Side-chain changes in an antibody Fv modelled against a Microbacterium multi-ubiquitin domain-containing protein

The target was a multi-ubiquitin domain-containing protein from Microbacterium, and the sequence used may represent a single domain of it.

Target sequence: MSSTITEKVKNRVVSVTVNRKPVDLPDKHVTGRVIKESAIAQGVAIGLDFQLSEKKGAKFHPVADTDTITVQNGDEFRAVTGEDNS

Starting Fv, heavy and light variable domains: VH: QVQLVESGGGLVKPGGSLRLSCAASGFTSDSYKMTWIRQAPGQGLEWVSYIITSVNLIYYADSVKGRFTISRDNAKNSLFLQMNSLRVEDTAVYYCARFDLRNHTEVWGQGTTVTVSS VL: DIQMTQSPSSLSASVGDRVTITCRASQSIQSSVNWYQQKPGKAPKLLIYAASKLASGVPSRFSGSGSGTDFTLTISSLQPEDFATYYCQQTFNPRGWTFGQGTRLEIK

A model of the two together, with the target as the first chain:
């Protein structure tokens, strides 16, 4: 009997945006890879090879797949391909 | 090729319990949204519960929160819906569905019927 | 919760007609709308995703348009197999994939 998944959903969900779509994250400490995986699973039209960046003030800063960052509700991310004019 | 088959529906009295199963046949290794969606007789589609498997996030519709529990067994490639404290308004065909949002494909089961009646 | 309101709830049309069904979201959802076709006794079938993109294997007479709050499904020349119930669905908010109430398309 599996009981492990249901209890985690009640706590530590952090709601961010990726490309202006709301995305729930499973923990406040996540990698750039987990952010992209979560976004894809929640319907954001990106690939795992897209470049992720986080808005800090007026500027966006790159977040590598292996970077661990601390997120909070309302944090904003962009994920774009290298072929886009971003 | 992935196929989904629901089972466990039946007739139950109000206040009773049922456990629905959704067995996947075929292989799936990707992260997906696994969903229970129901349709009452002559009515539209209503989402019930889903799990986003890559991040283990679980959601319930307000109408079933606290009464229904979604779970899965990865070894058996199966999704479950434990339904407690059933009400007449829970009467519906229950579909299991897998949503692949990367490839924009969906696989639906045939549905299993739950009837809640005295 | 994001409510999706479809219009009309039903309509009658003839083979060859152009049919338009609309869906309005209670808030801006960008282009995060799917459209589904459902025939009696069958599971729904995905027609359109991301408001305007045609799902694999769907005939080109189906098209979708809109962004923000107002969305349209169009069938350019109705075929006999197109008589069904159609649903829109928002895919914007991960905490619920709410459906419109459906539009039943009947043969005249």
């Amino acid at each position: 009997m599996s009981s492990t998944i249901t209890e985690k959903v009640k706590n530590r969900v952090v709601s961010v945006t990726v490309n202006r779509k709301p995305v729930d994250l499973p923990d406040k400490h996540v990698t750039g890879r987990v952010i992209k995986e979560s976004a894809i699973a929640q319907g954001v039209a990106i690939g795992l090879d897209f470049q992720l960046s986080e808005k800090k003030g007026a500027k966006f800063h790159p977040v590598a797949d292996t970077d661990t960052i601390t997120v909070q509700n309302g944090d904003e991310f962009r994920a774009v391909t290298g072929e886009d004019n971003s | 090729q992935v196929q989904l088959v629901e089972s466990g529906g039946g007739l139950v009295k109000p206040g009773g319990s049922l456990r629905l199963s959704c067995a996947a046949s075929g292989f799936t290794s990707d992260s997906y949204k696994m969903t229970w969606i129901r349709q009452a007789p002559g009515q539209g589609l209503e989402w019930v519960s889903y799990i986003i498997t890559s991040v283990n996030l679980i959601y319930y519709a307000d109408s079933v929160k606290g009464r229904f529990t979604i779970s899965r067994d990865n070894a058996k490639n199966s999704l479950f819906l434990q339904m407690n404290s059933l009400r007449v308004e829970d009467t519906a065909v229950y579909y299991c569905a897998r949503f692949d949002l990367r490839n924009h494909t969906e696989v639906w089961g045939q549905g299993t019927t739950v009837t809640v009646s005295s | 919760d994001i409510q999706m309101t479809q219009s009309p709830s039903s309509l009658s049309a003839s083979v060859g007609d152009r049919v338009t069904i609309t869906c309005r979201a209670s808030q801006s959802i960008q282009s995060s709308v799917n459209w589904y076709q459902q025939k009696p006794g069958k599971a729904p079938k995905l027609l359109i995703y991301a408001a305007s993109k045609l799902a694999s294997g769907v005939p080109s007479r189906f098209s979708g348009s809109g962004s923000g709050t107002d969305f349209t499904l169009t069938i350019s020349s109705l075929q006999p197999e197109d008589f069904a119930t159609y649903y829109c669905q928002q895919t914007f908010n991960p905490r619920g994939w709410t459906f419109g109430q459906g539009t039943r398309l009947e043969i005249k």

The site comprised a strand with flanking loops, running from Arg20 to Pro26, and a helix bearing Glu37, Ile40, Ala41 and Gln42, followed by a loop containing Leu48. Numbering is sequential along each chain. Antibody residues are marked heavy or light, and all others belong to the target. All structures and effects on binding were computed predictions, not measurements. Each trial was compared with the working design, the best one up to that point.

In trial 1, heavy I52L was predicted to be neutral. Heavy Ile52, in CDR-H2, lay against Ala41 and Gln42, and leucine did the same, suggesting that either branched hydrocarbon could cover this part of the helix. The change was not kept.

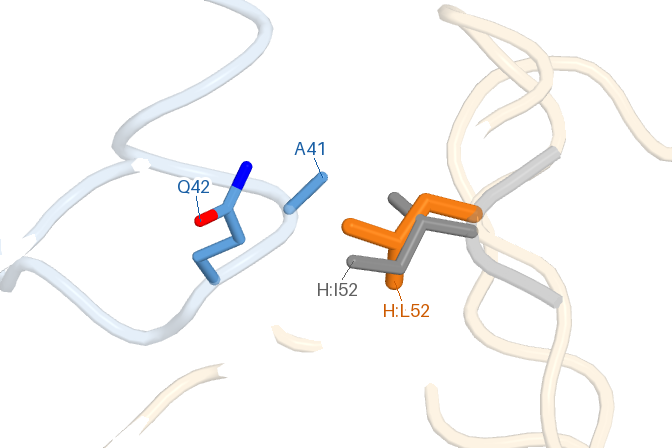
Heavy I52L beside Ala41 and Gln42, with the old side chain in gray, the new one in orange and target residues in blue. In every panel, a dashed line is a polar contact in that particular model; some don't hold up in repeat predictions, and the text doesn't count them.

Trial 2 combined heavy I52H with light F92Y and ranked far worse. Heavy Ile52 had rested on Ala41 and Gln42, and light Phe92, in CDR-L3, on Lys21 and Pro22, but the variant could not be placed reliably. A polar ring may have been a poor match for the methyl group of Ala41, although the two changes were not separated.

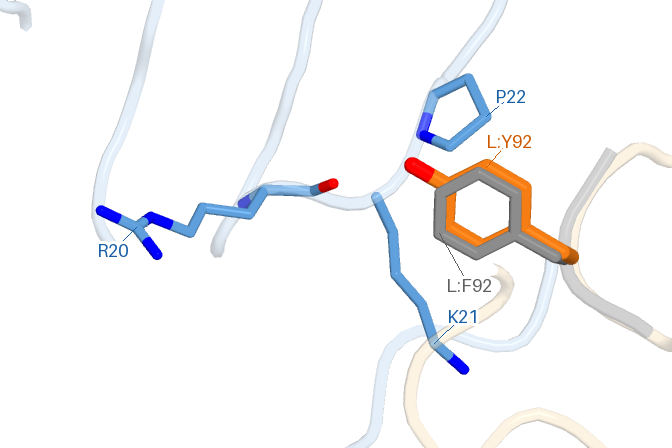
Light F92Y near Arg20, Lys21 and Pro22, with the variant laid onto the earlier design's pose.

Heavy N56Y, in trial 3, left predicted affinity about the same. The CDR-H2 asparagine only grazed Ile5, and the larger tyrosine found no lasting partner on the target. Asparagine was retained.

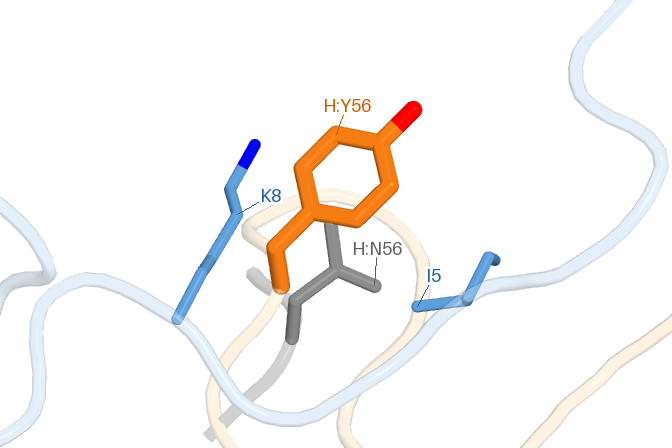
Heavy N56Y with Ile5 and Lys8.

In trial 4, heavy L57P with light Q30K was predicted to destabilize the complex greatly. Heavy Leu57 had covered Asp24 and Pro26, while light Gln30, in CDR-L1, had hydrogen-bonded to the Arg20 backbone and leaned on Lys21. The variant's position was too uncertain to interpret. Proline could have distorted CDR-H2, and lysine would have brought positive charge toward an already basic patch.

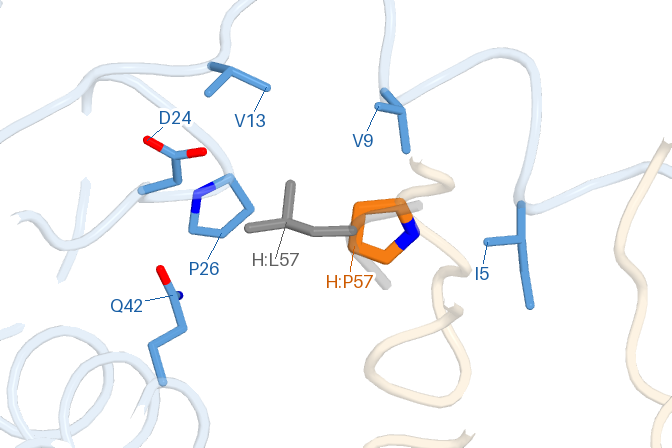
Heavy L57P with Ile5, Val9, Val13, Asp24, Pro26 and Gln42, the variant laid onto the earlier design's pose.

Heavy I52L/L57P ranked far worse in trial 5. No dependable arrangement replaced the original contacts with Ala41, Gln42, Asp24 and Pro26. Because heavy I52L had been neutral alone, the proline was the likely cause. It has less reach than leucine, restricts the backbone and lacks an amide hydrogen.

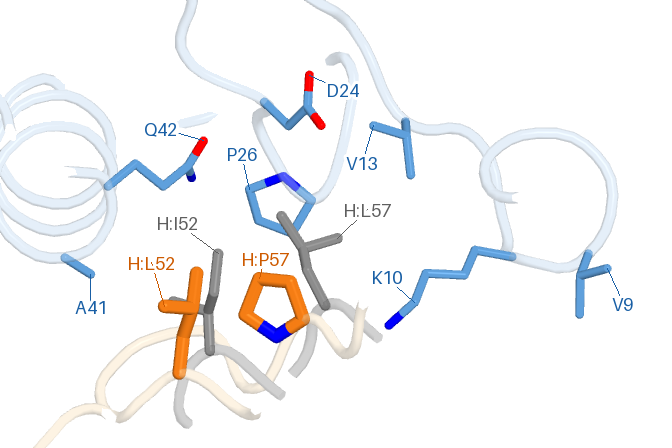
Heavy I52L/L57P with Val9, Lys10, Val13, Asp24, Pro26, Ala41 and Gln42.

In trial 6, heavy K33M produced a large increase in predicted affinity. The CDR-H1 lysine had scarcely reached Ala41, whereas methionine settled against it. The pose shifted, so that heavy Ser31 and heavy Ser54 hydrogen-bonded to Glu37 and heavy Val55 met Val34. Methionine is long and flexible like lysine but uncharged, which probably let the antibody close onto the nonpolar helix face without burying a charge. This variant became the working design.

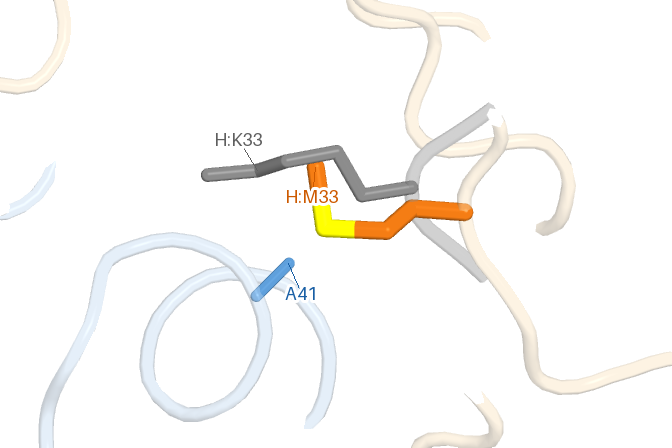
Heavy K33M beside Ala41, with the old binder laid onto the new pose.

Light Q30S was predicted to be neutral in trial 7. The shorter serine gave up glutamine's hydrogen bond to the Arg20 backbone and its contact with Lys21, forming nothing persistent in their place. Those interactions therefore seemed to contribute little. Glutamine stayed.

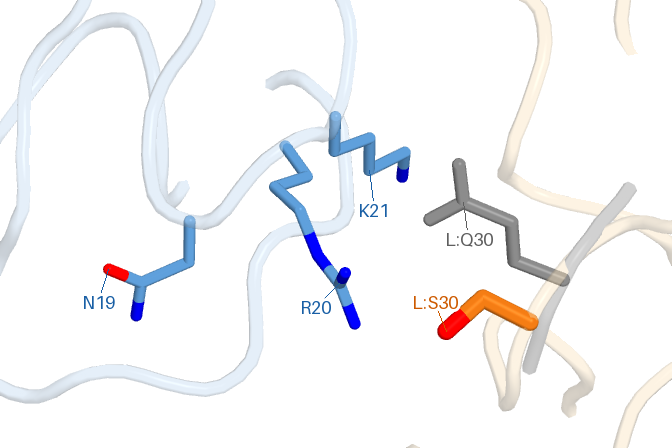
Light Q30S with Asn19, Arg20 and Lys21.

Trial 8, heavy L101I with light P94L, ranked worse. In CDR-H3, heavy Leu101 had spanned Glu37, Ile40 and Ala41, but isoleucine kept only Ile40. Light Leu94 touched Gln42 as the CDR-L3 proline had. Contacts were also lost between heavy Met33 and Ala41, heavy Ile52 and Gln42, and heavy Tyr59 and Asp24, suggesting a general loosening that could not be assigned to either change.

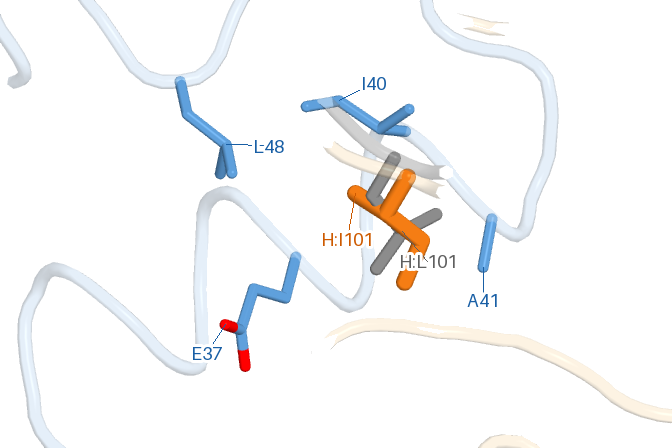
Heavy L101I with Glu37, Ile40, Ala41 and Leu48.

Heavy N56S/L57M, in trial 9, was expected to hurt binding. Heavy Ser56 brushed Glu7, where asparagine had made no regular contact, and heavy Met57 added Leu25 to leucine's partners, Asp24 and Pro26. These contacts did not account for the decline.

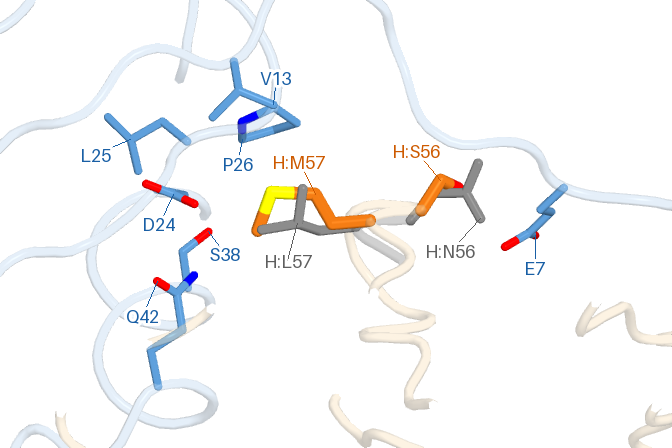
Heavy N56S/L57M with Glu7, Val13, Asp24, Leu25, Pro26, Ser38 and Gln42.

In trial 10, predicted affinity decreased with heavy S31Y and light T91I. Heavy Ser31 had hydrogen-bonded to Arg33 and Glu37, whereas tyrosine lay against them and Leu48 without those bonds. In CDR-L3, light Thr91 had only skimmed Gln42 and Gly43, while isoleucine rested on Gly43 and made a backbone hydrogen bond to Lys21. Losing a small hydroxyl group beside charged residues may have outweighed the added packing, though neither change was tested alone.

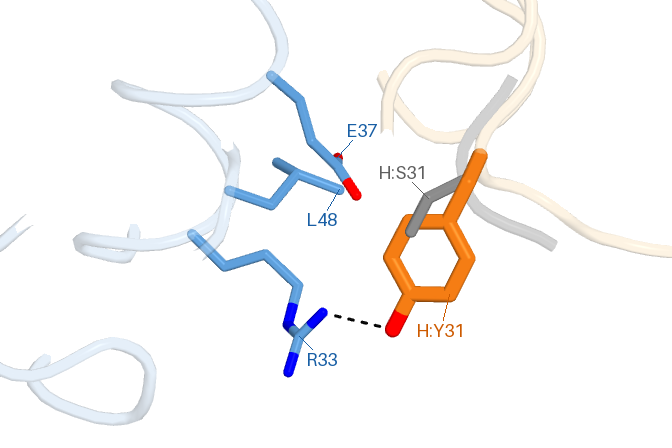
Heavy S31Y with Arg33, Glu37 and Leu48.

Heavy H104Y was predicted to be deleterious in trial 11. The CDR-H3 histidine had hydrogen-bonded to the Ile46 backbone. Tyrosine kept that bond, added one to the Gly47 backbone and lay against Ile40, while light Thr91 gained a backbone hydrogen bond to Lys21. The richer interface gave no explanation for the lower ranking.

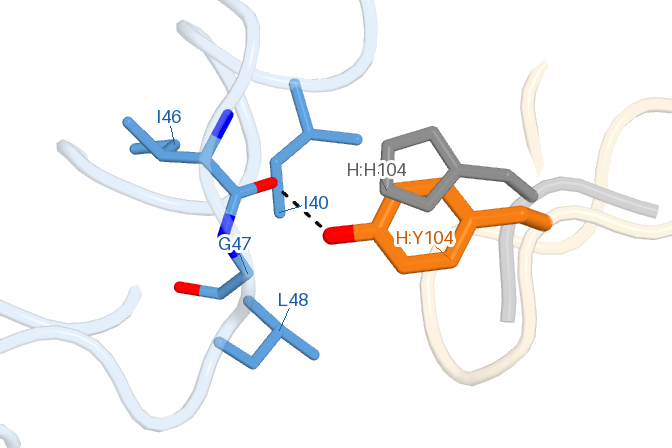
Heavy H104Y with Ile40, Ile46, Gly47 and Leu48.

In trial 12, heavy I52M/Y59F ranked far worse. Heavy Tyr59, in CDR-H2, had both leaned on Asp24 and hydrogen-bonded to it, and the variant had no trustworthy placement. Phenylalanine lacks the hydroxyl needed to bond to that carboxylate, a plausible cause, but methionine may also have fitted Ala41 and Gln42 less well than isoleucine.

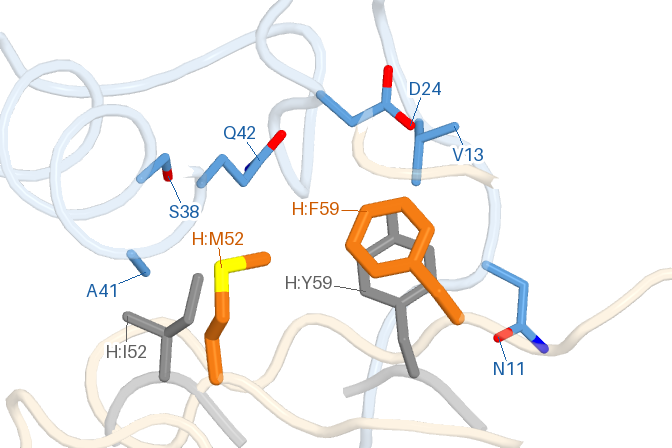
Heavy I52M/Y59F with Asn11, Val13, Asp24, Ser38, Ala41 and Gln42.

Heavy I52P/S54T, in trial 13, caused a large decrease in predicted affinity. The changes affected both the cover over Ala41 and Gln42 and the serine that hydrogen-bonded to Glu37, and the resulting complex was poorly defined. Threonine preserves a hydroxyl, so proline, which could have reshaped CDR-H2, was the stronger suspect.

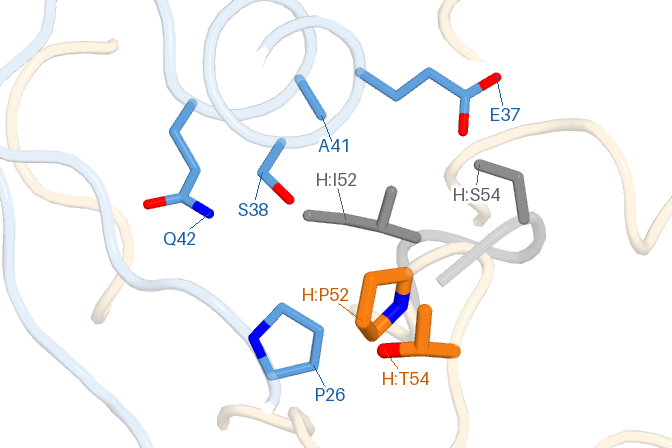
Heavy I52P/S54T with Pro26, Glu37, Ser38, Ala41 and Gln42, the variant laid onto the earlier design's pose.

In trial 14, heavy L101I with light T91V was predicted to stabilize the complex. Heavy Ile101 retained Glu37, Ile40 and Ala41 and also reached Leu48, and heavy Phe99 came to rest on Ile40. Light Val91 exchanged threonine's faint contacts with Gln42 and Gly43 for a backbone hydrogen bond to Lys21. Fuller coverage of the hydrophobic patch may have helped, since that bond had also appeared in variants that ranked worse. Heavy L101I had fared differently alongside light P94L, so the credit belonged to the pair, and both changes were carried forward.

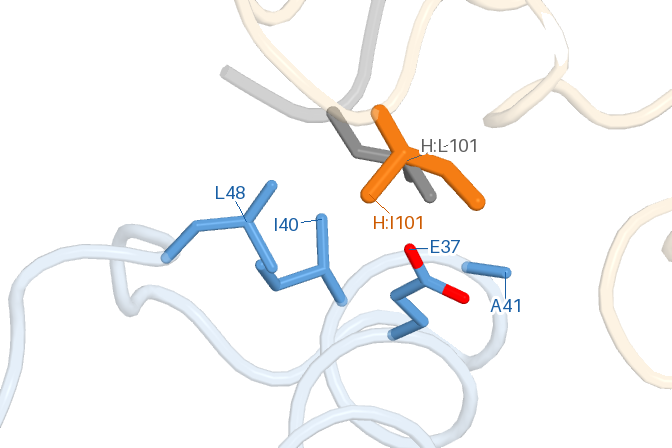
Heavy L101I with Glu37, Ile40, Ala41 and Leu48.

Heavy S54T ranked about level with the working design in trial 15. The hydrogen bond to Glu37 gave way to a glancing contact, while light Pro94 picked up Pro22. The bond thus appeared dispensable here, which also pointed toward proline as the problem in trial 13. Serine was retained.

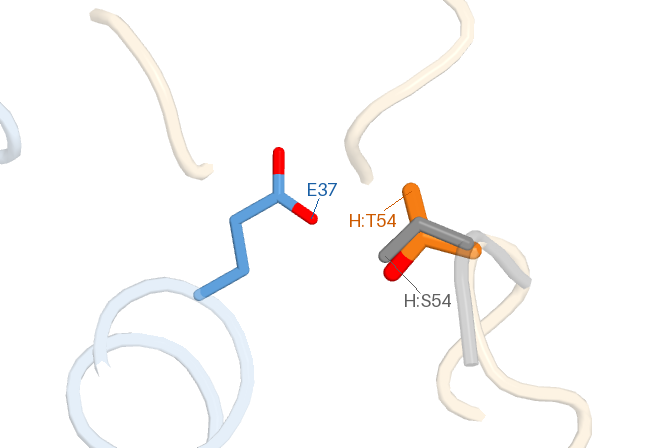
Heavy S54T beside Glu37.

In trial 16, heavy L57P/H104L was predicted to be strongly deleterious. Heavy Leu57 had extended over Asp24, Leu25 and Pro26, but proline reached only Pro26. Heavy Leu104 remained marginal to Ile40, as histidine had been in this design. New contacts from heavy Asn56 to Val9 and light Ala50 to Ala45 evidently did not compensate. The loss of strand coverage fitted the earlier results with heavy L57P, although the second change may have contributed.

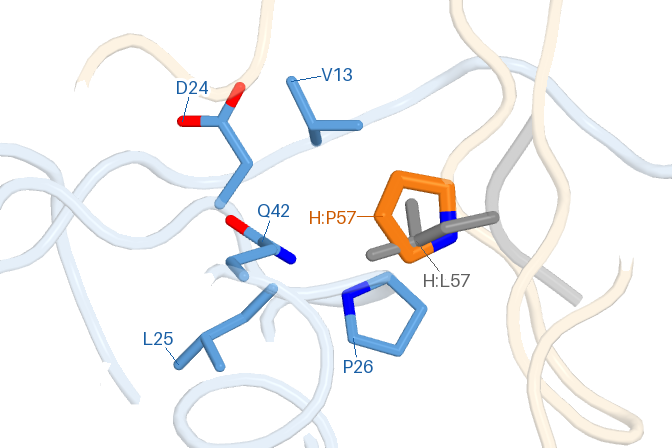
Heavy L57P with Val13, Asp24, Leu25, Pro26 and Gln42.

Light F92Y/G96S was expected to help in trial 17. Light Tyr92 preserved phenylalanine's backbone hydrogen bond to Lys21 and its packing against Lys21 and Pro22. Neither glycine nor serine at light position 96 engaged the target consistently, but light Pro94 gained contact with Asp24. Serine may have steadied CDR-L3, or tyrosine may have suited the polar surroundings, but the contacts did not distinguish these ideas. Both changes entered the working design, making heavy I52H the likelier liability in trial 2.

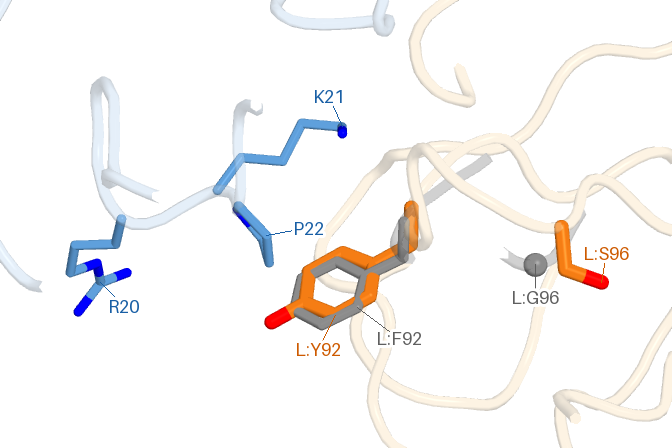
Light F92Y/G96S with Arg20, Lys21 and Pro22.

In trial 18, light P94V made little difference to predicted affinity. Valine touched Asp24 and Gln42 as proline had, although light Tyr92 lost its hydrogen bond and packing with Lys21. A compact nonpolar residue seemed sufficient at this position, and the change was not kept.

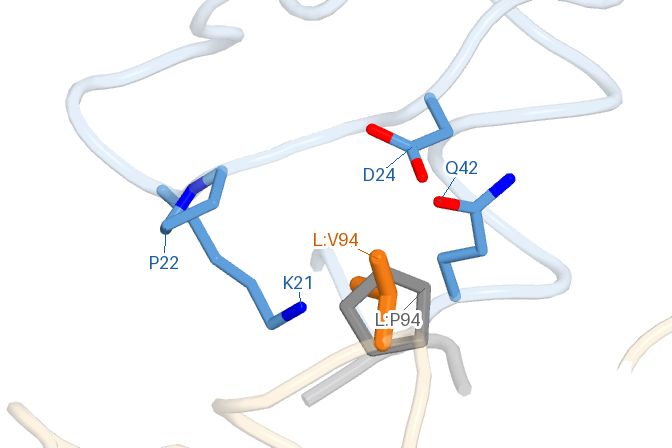
Light P94V with Lys21, Pro22, Asp24 and Gln42.

The best design overall came from trial 17 and carried heavy K33M/L101I and light T91V/F92Y/G96S. It ranked far better than the starting antibody, and its interface was predicted with confidence.

Final Fv: VH: QVQLVESGGGLVKPGGSLRLSCAASGFTSDSYMMTWIRQAPGQGLEWVSYIITSVNLIYYADSVKGRFTISRDNAKNSLFLQMNSLRVEDTAVYYCARFDIRNHTEVWGQGTTVTVSS VL: DIQMTQSPSSLSASVGDRVTITCRASQSIQSSVNWYQQKPGKAPKLLIYAASKLASGVPSRFSGSGSGTDFTLTISSLQPEDFATYYCQQVYNPRSWTFGQGTRLEIK

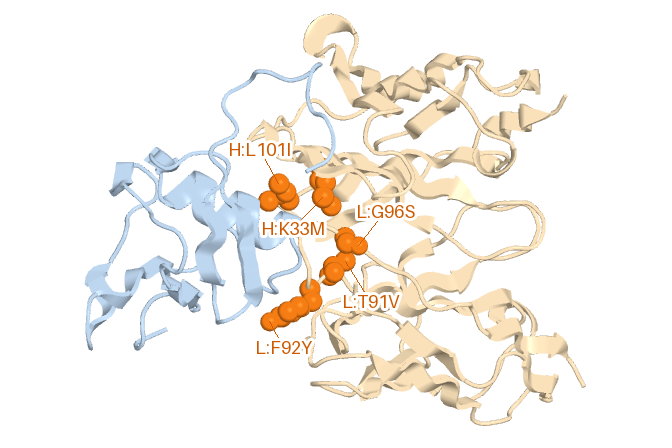
The whole final complex, with the target in pale blue, the binder in pale orange and side chains that differ from the start as orange spheres.

Overall, the predictions favored nonpolar coverage of the helix and the adjoining Leu48. Methionine in place of lysine at heavy position 33, against Ala41, was the only change shown to help by itself. Isoleucine or leucine at heavy position 52 covered Ala41 and Gln42, and heavy Phe99 and heavy Ile101 covered Ile40 and Ala41, with the latter reaching Leu48. At the polar edge, small hydroxyl-bearing residues at heavy positions 31 and 54 suited Glu37.

Along the strand, the favored design held Asp24 through a hydrogen bond from heavy Tyr59 and a salt bridge from light Arg95, the latter never varied. Heavy Leu57 covered Asp24 and Pro26, and an aromatic ring at light position 92 lay over Lys21 and Pro22. Light Val91 and light Ser96 were favored only as members of pairs, while light position 30 tolerated serine and light position 94 tolerated valine.

The predictions argued against proline at heavy position 57 and tyrosine at heavy position 104. From paired changes alone, they also discouraged histidine, methionine or proline at heavy position 52, a bulky ring at heavy position 31 and removal of the heavy Tyr59 hydroxyl. Extra contacts at the periphery did not by themselves raise predicted affinity.